The target was galectin-3-binding protein B from Acropora, possibly a single domain of it: MSLFIVTVRLAGINDTNVNYTGRVEVLHKGKWGKICRDGWDMNDVKVVCTQLGFKSALAEFVGIDIKDENVSIVISKVDCRGTESAWESCSRTDGHDNCVDDTGAQAMCEPSKLAIEIS

The starting binder was a nanobody of 118 residues: EVQLVESGGGLVQPGGSLRLSCAASGFTISDYSMSWVRQAPGKGLEWIGRIDEDGETLYNPSLQSLVTISRDNSKNTLYLQMNSLRAEDTATYYCARLDDDEGHLDYWGQGTTVTVSS

Folding the sequences together gives this model.
Amino acid sequence: MSLFIVTVRLAGINDTNVNYTGRVEVLHKGKWGKICRDGWDMNDVKVVCTQLGFKSALAEFVGIDIKDENVSIVISKVDCRGTESAWESCSRTDGHDNCVDDTGAQAMCEPSKLAIEIS
Amino acid sequence: EVQLVESGGGLVQPGGSLRLSCAASGFTISDYSMSWVRQAPGKGLEWIGRIDEDGETLYNPSLQSLVTISRDNSKNTLYLQMNSLRAEDTATYYCARLDDDEGHLDYWGQGTTVTVSS
Repeated sequence: MSLFIVTVRLAGINDTNVNYTGRVEVLHKGKWGKICRDGWDMNDVKVVCTQLGFKSALAEFVGIDIKDENVSIVISKVDCRGTESAWESCSRTDGHDNCVDDTGAQAMCEPSKLAIEIS
Repeated sequence: EVQLVESGGGLVQPGGSLRLSCAASGFTISDYSMSWVRQAPGKGLEWIGRIDEDGETLYNPSLQSLVTISRDNSKNTLYLQMNSLRAEDTATYYCARLDDDEGHLDYWGQGTTVTVSS
């Protein structure tokens, strides 16, 4: 029996109540963690939003994450062209890699009509 | 040059209604998907909804019963009607345009502030 493995998610920030806005977390080597925000831009957000099945990328910063608890940086220097189907296809570096902005990458996506209806 | 200017904010009592406007210039509003987004003090951005080029609307489910997005193409203006306002609806409200080629919002207005207080 095959399992579908989800490798990216949006974790809510400051009591957000939707799955299309928040801190970007990725599954890397069996560990959920955040992406270093150094160099994070709208092309990266577009790939994440597309991978999650959302329509469009709306923002790369959504707010100060005061509940950024003990979640580690697992990927750095993500540099997507914006056309990739998944973040795993983008250029990137494993690990912290001297990340300066440890607050983690963020995204706001425009949900699709189907995503709204399922939620 | 593309510009978006929100207006219509102000002080309103709980339970009240308010209509916000977003006047667009430098482009034809019906050629783009247009969104409303808000930010309450000390909070993150919250997507309210959008109206696409065909005039179809889609709303944040938690706000769907309280808001209506419309536009008047002859005035090149986007509207947000809000009803049954609560203190938690106190925020700065922004309109923004979707860049179809890049797949993201590219122009934002300066915002208009709504305060819901007795």

Residues are numbered sequentially along each chain, without an antibody numbering scheme. The site centered on a target loop running from K55 to I64, together with the helical residues M42 and K46 and the strand residues M108 and E110.

At the start, the nanobody's framework residues V37, L45 and W47 covered a largely nonpolar surface that included target L58, V62, M108 and P111. R50, in the CDR2 loop, formed a salt bridge with target E110, while the CDR3 loop made backbone hydrogen bonds with target A57. All structures and effects on binding here were computed from a prediction of the interface, and none was measured. Each mutant was built on, and compared with, the best design up to that point, called the reference.

The first mutant changed L to F at position 58 of the binder, in CDR2. In terms of predicted binding, it was an improvement over the reference. The leucine had rested against target K113 and I116, whereas the phenylalanine had no lasting partner. Other contacts came and went, with new hydrogen bonds from binder Q39 and L105 to the backbones of target G63 and L58, respectively. The benefit may therefore have been indirect. F58 was carried forward.

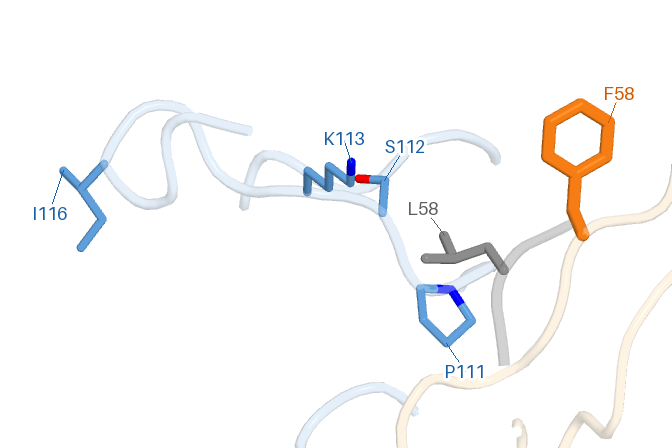
L to F at binder position 58, with the old side chain in gray, the new one in orange, and target P111, S112, K113 and I116 in blue. Only one of the repeated predictions is pictured each time, with dashes for its possible hydrogen bonds; a bond that most other predictions lack is treated as absent in the text.

Combining F to L at position 58 with L to R at position 98, in CDR3, weakened predicted binding greatly. Binder L98 had only grazed target L58, and the arginine gained a hydrogen bond to target S56 and a salt bridge with E110. However, the nanobody shifted, and its W47 and R50 lost their packing against E110. The new arginine may have competed for that glutamate, though giving up F58 probably cost something too.

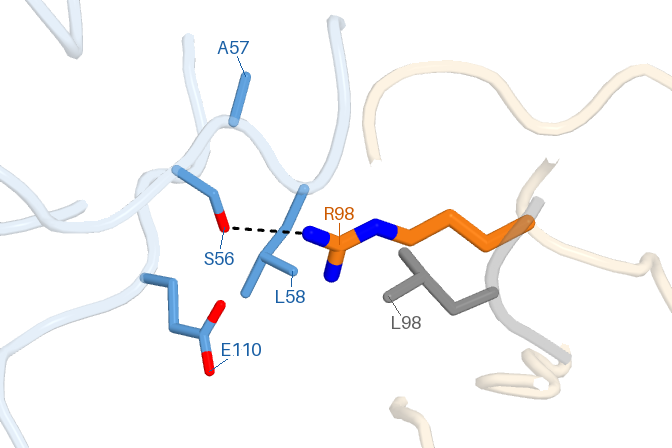
L to R at position 98, beside target S56, A57, L58 and E110.

With H to Y at position 104, in CDR3, the modelled interaction was essentially undisturbed. The tyrosine kept the histidine's contact with target M42 and also reached target L58, while binder E102 traded a backbone hydrogen bond to target K46 for a salt bridge. One flat ring apparently stood in for another, and the reference kept its histidine.

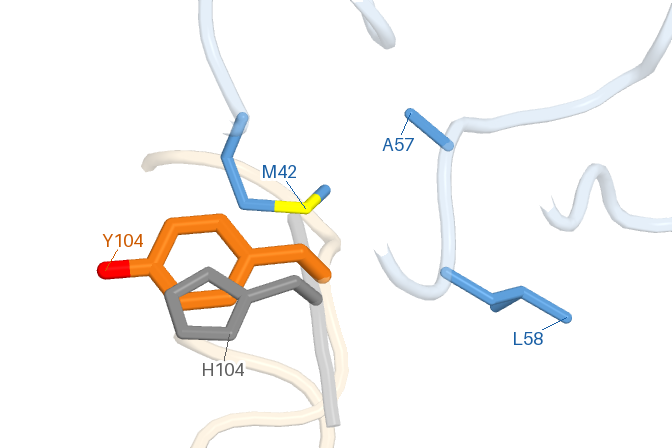
H to Y at position 104, with target M42, A57 and L58.

For predicted binding, G to P at position 103 was neither a gain nor a loss. Both residues only brushed target M42 and A57, although neighboring binder E102 lost its backbone hydrogen bond to target K46. Proline restricts the backbone, so this part of CDR3 seemed not to need glycine's flexibility. The replacement was not kept.

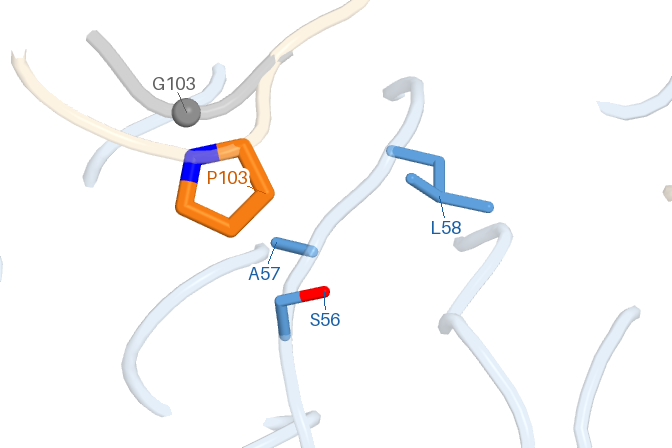
G to P at position 103, near target S56, A57 and L58.

Changing I to F at position 29, in CDR1, improved computed binding. Neither side chain held a stable contact with the target. Elsewhere, binder W47 settled against target M108 and binder P61 against target P111, and binder E102 swapped its backbone hydrogen bond to target K46 for a salt bridge. The larger ring may have adjusted the nanobody's own packing, but the contacts did not reveal a direct cause. F29 joined F58 in the reference.

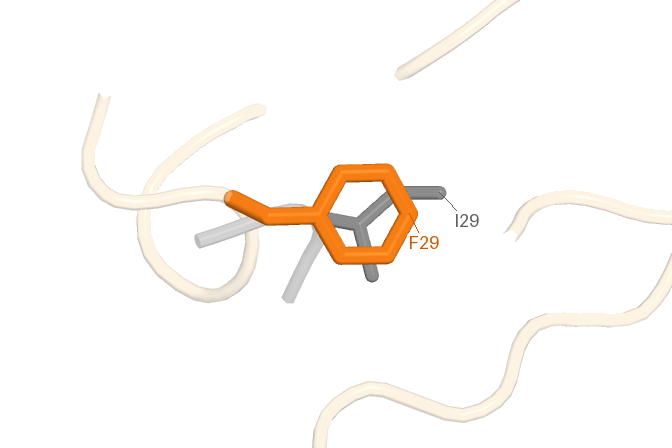
I to F at position 29, with no target residue close enough to be drawn.

Due to F to L at position 58 together with H to F at position 104, the predicted interaction was severely undermined. F104 lay against target M42 and L58, as the histidine now did, and binder position 58 made only glancing contacts either way. Yet the nanobody moved, and its P61 came away from target P111. Undoing the earlier gain at position 58 was a plausible contributor, but F104 was never tested alone.

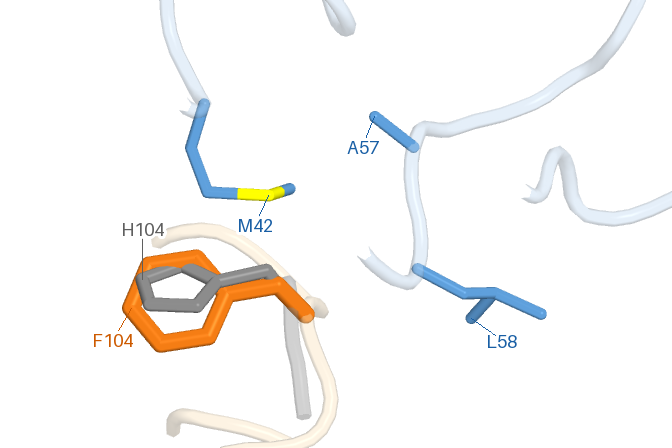
H to F at position 104, beside target M42, A57 and L58.

In terms of expected binding, H to I at position 104 was a step backward from the reference. The isoleucine held on to target M42 but lost target L58. The binder also shifted, breaking the contacts of its L45 and W108 with target F61 and of its P61 with target P111. A side chain branched close to the backbone may fit here less well than a flat ring.

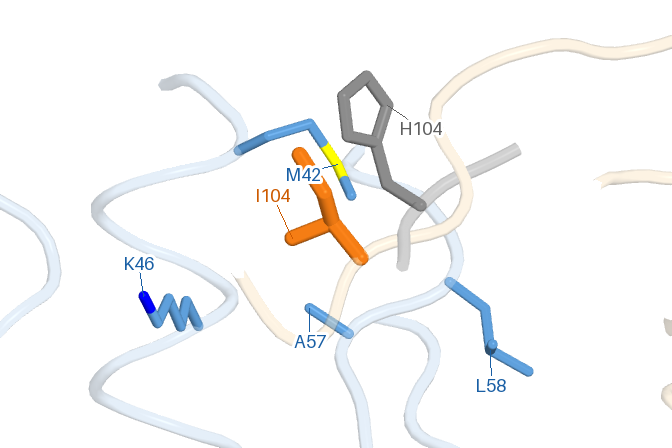
H to I at position 104, among target M42, K46, A57 and L58.

Pairing R to L at position 50 with L to Y at position 105 sharply weakened predicted binding. In the reference, R50 paired with target E110, while L105 in CDR3 lay against target L58 and hydrogen-bonded to its backbone. The mutant could not be placed reliably on the target, so its contacts were unknown. Leucine cannot form a salt bridge and tyrosine needs extra room, so either replacement could have been responsible.

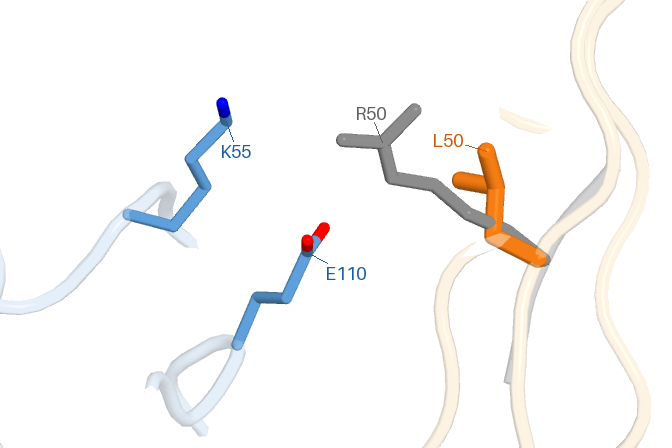
R to L at position 50, laid onto the earlier design's pose, with target K55 and E110.

When H to Y at position 104 was tried again, now alongside F29, the computed interaction was about as strong as the reference's. The tyrosine stayed on target M42 and exchanged target L58 for A57, while binder P61 lost target P111. The ring was tolerated in both backgrounds without offering an advantage, and the histidine stayed.

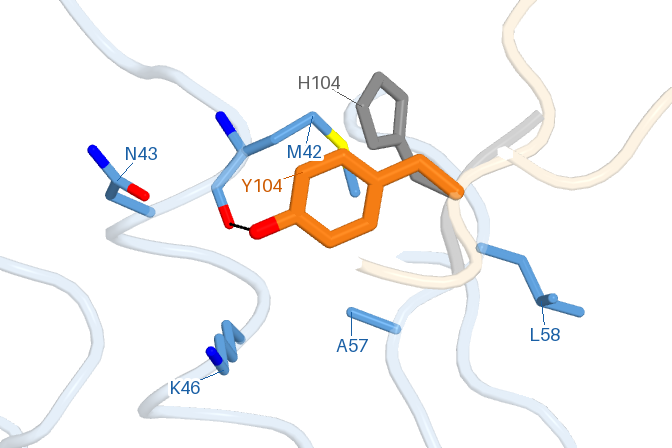
H to Y at position 104, with target M42, N43, K46, A57 and L58.

As for L to W at position 105, it was a large step backward in predicted binding. The leucine had supplied both packing and a backbone hydrogen bond at target L58, and with tryptophan no trustworthy arrangement of the complex emerged. Both side chains are hydrophobic, which pointed to size or shape as the problem. A bulky ring may have kept the two backbones from meeting.

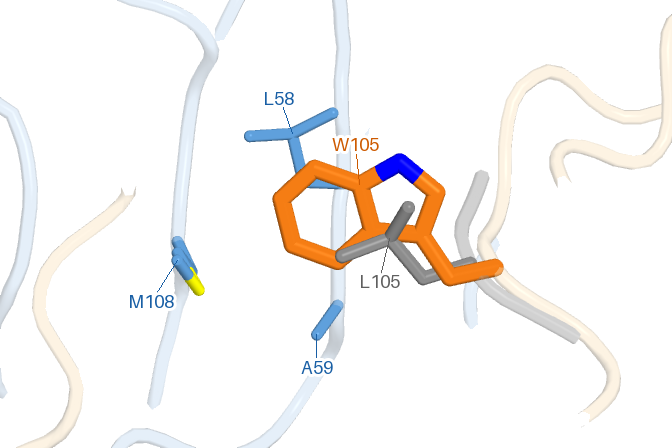
L to W at position 105, laid onto the earlier design's pose, with target L58, A59 and M108.

Together, G to M at position 103 and H to Y at position 104 weakened modelled binding. Like the glycine, the methionine only skimmed the target loop around S56 and A57. The tyrosine again sat against target M42 and A57, and binder P61 again lost target P111. Since Y104 alone had been neutral on this reference, the methionine was the likelier cause, by itself or in combination, perhaps because it added bulk without finding a pocket.

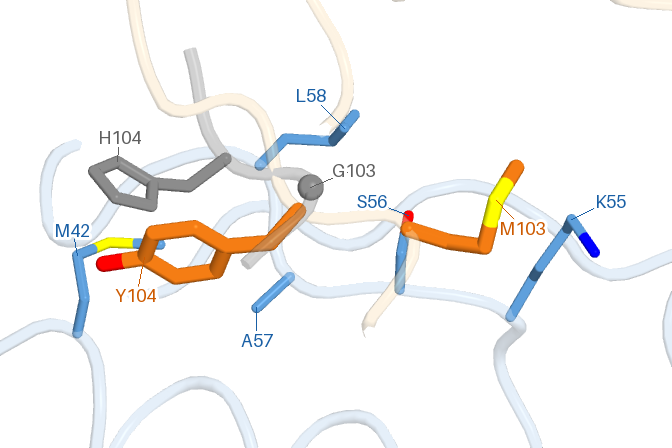
G to M at position 103 and H to Y at position 104, near target M42 and K55 through L58.

With R to Y at position 50 and E to K at position 102, the predicted interaction was badly undermined. In the reference, R50 formed a salt bridge with target E110, and E102 formed one with target K46. The mutant had no dependable binding pose. Tyrosine removed the first charge and lysine reversed the second, so poorer charge matching was a reasonable explanation, although the two effects could not be separated.

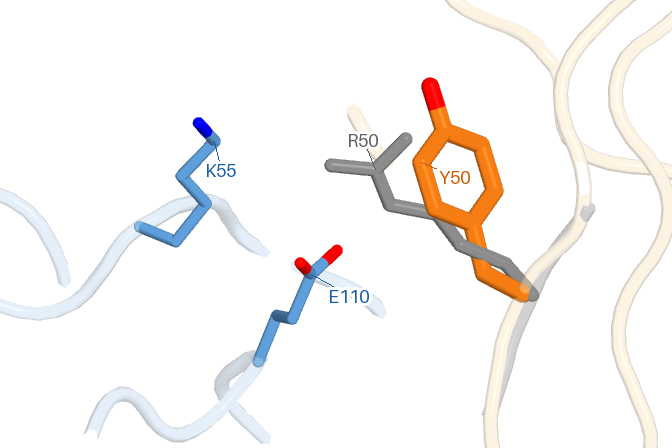
R to Y at position 50, laid onto the earlier design's pose, with target K55 and E110.

In terms of computed binding, E to D at position 56 plus L to H at position 98 was an improvement over the reference. Binder position 56, in CDR2, made no persistent target contact with either acid. H98 lightly touched target L58, where the leucine had lacked a steady partner. Nearby, binder H104 gave up its packing against target L58 and gained a backbone hydrogen bond with A57. CDR3 may have lined up better along the target loop, but neither replacement could take the credit alone. Both entered the reference.

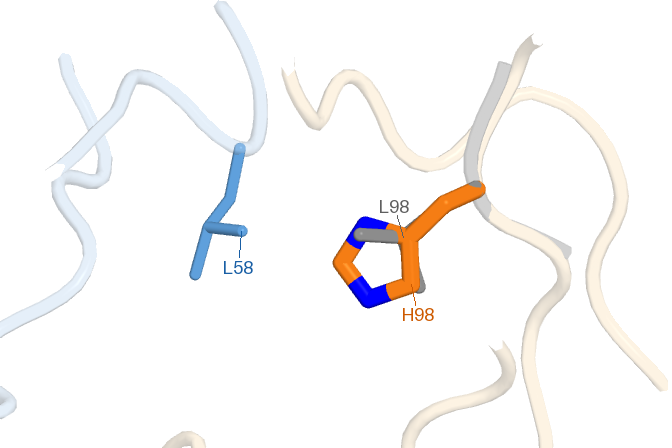
L to H at position 98, next to target L58.

Making R to S at position 50 along with H to A at position 104 greatly weakened expected binding. The short, neutral serine hardly reached target E110, and the salt bridge was gone. The alanine still touched target M42 but lost the backbone hydrogen bond with A57, and binder V37 lost target M108. Trimming either side chain could have contributed.

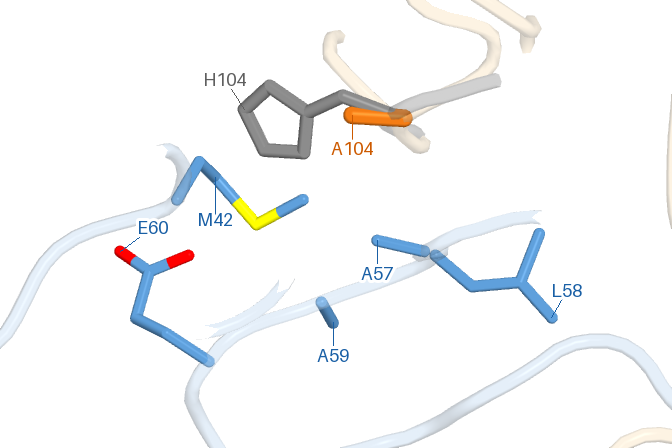
H to A at position 104, with target M42 and A57 through E60.

Due to G to R at position 103, the modelled interaction was undermined. The arginine made the same faint contacts with target S56, A57 and L58 as the glycine had. Next door, binder H104 lost its backbone hydrogen bond with target A57 and returned to target L58. As with methionine, a long side chain seemed to suit this position less well than compact glycine or proline.

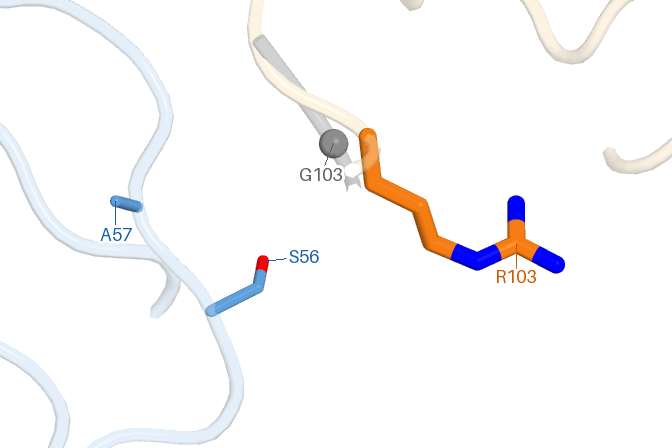
G to R at position 103, beside target S56 and A57.

For predicted binding, E to K at position 102 with G to M at position 103 was a major step backward. Both positions touched the target only lightly before and after, but the nanobody shifted. Its R50 lost packing against target E110, and its H104 lost the hydrogen bond with target A57. Repulsion between the new lysine and target K46 may have added to the cost of a long side chain at position 103. Neither replacement was kept.

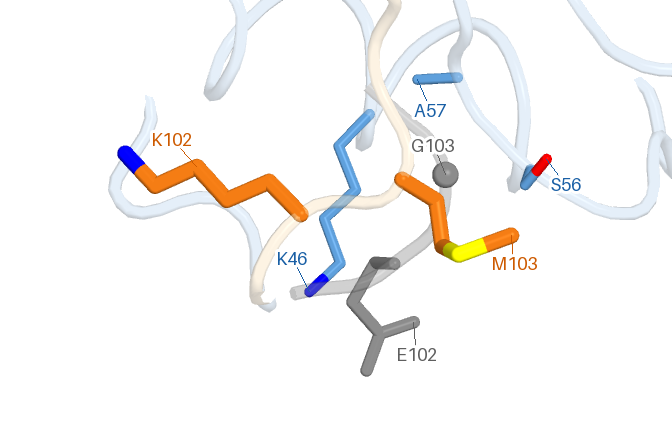
E to K at position 102 and G to M at position 103, near target K46, S56 and A57.

The best design overall carried I to F at position 29, E to D at position 56, L to F at position 58 and L to H at position 98. It was predicted to bind far better than the start, with a confidently modelled interface.

Its sequence was: EVQLVESGGGLVQPGGSLRLSCAASGFTFSDYSMSWVRQAPGKGLEWIGRIDEDGDTFYNPSLQSLVTISRDNSKNTLYLQMNSLRAEDTATYYCARHDDDEGHLDYWGQGTTVTVSS

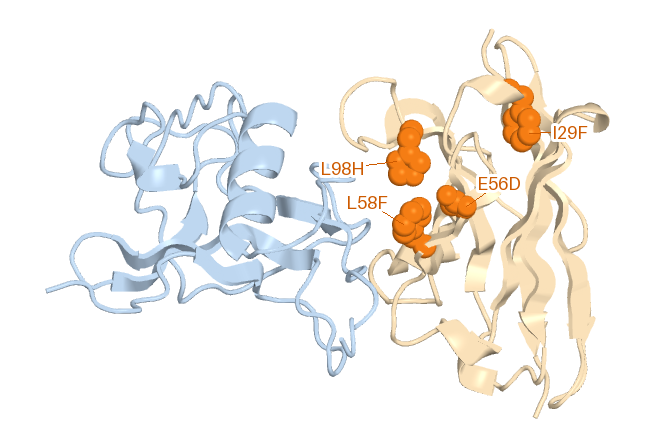
The whole final complex, with the target in pale blue, the binder in pale orange and the side chains that differ from the start as orange spheres.

Against this target, the predictions favored a binder that laid a hydrophobic framework face (V37, L45, W47, P61 and W108) over target L58, F61, V62, M108 and P111. Backbone hydrogen bonds joined binder L45, H104 and L105 to target V62, A57 and L58, respectively, while binder Q39 and N60 bonded to target G63 and Y20. The preferred binder side chains were a positive arginine at 50 facing target E110, a leucine at 105, a histidine or tyrosine at 104 against target M42, something compact at 103 and probably an acid at 102 near target K46.

The predicted gains came from positions with little direct contact in the improved designs: phenylalanines at 29 and 58, and D56 paired with H98. The predictions disfavored tryptophan at 105, isoleucine at 104 and long side chains at 103. Every mutant that removed R50, reversed the charge at 102 or restored leucine at 58 also fared far worse, although each carried a second replacement that may have shared the blame.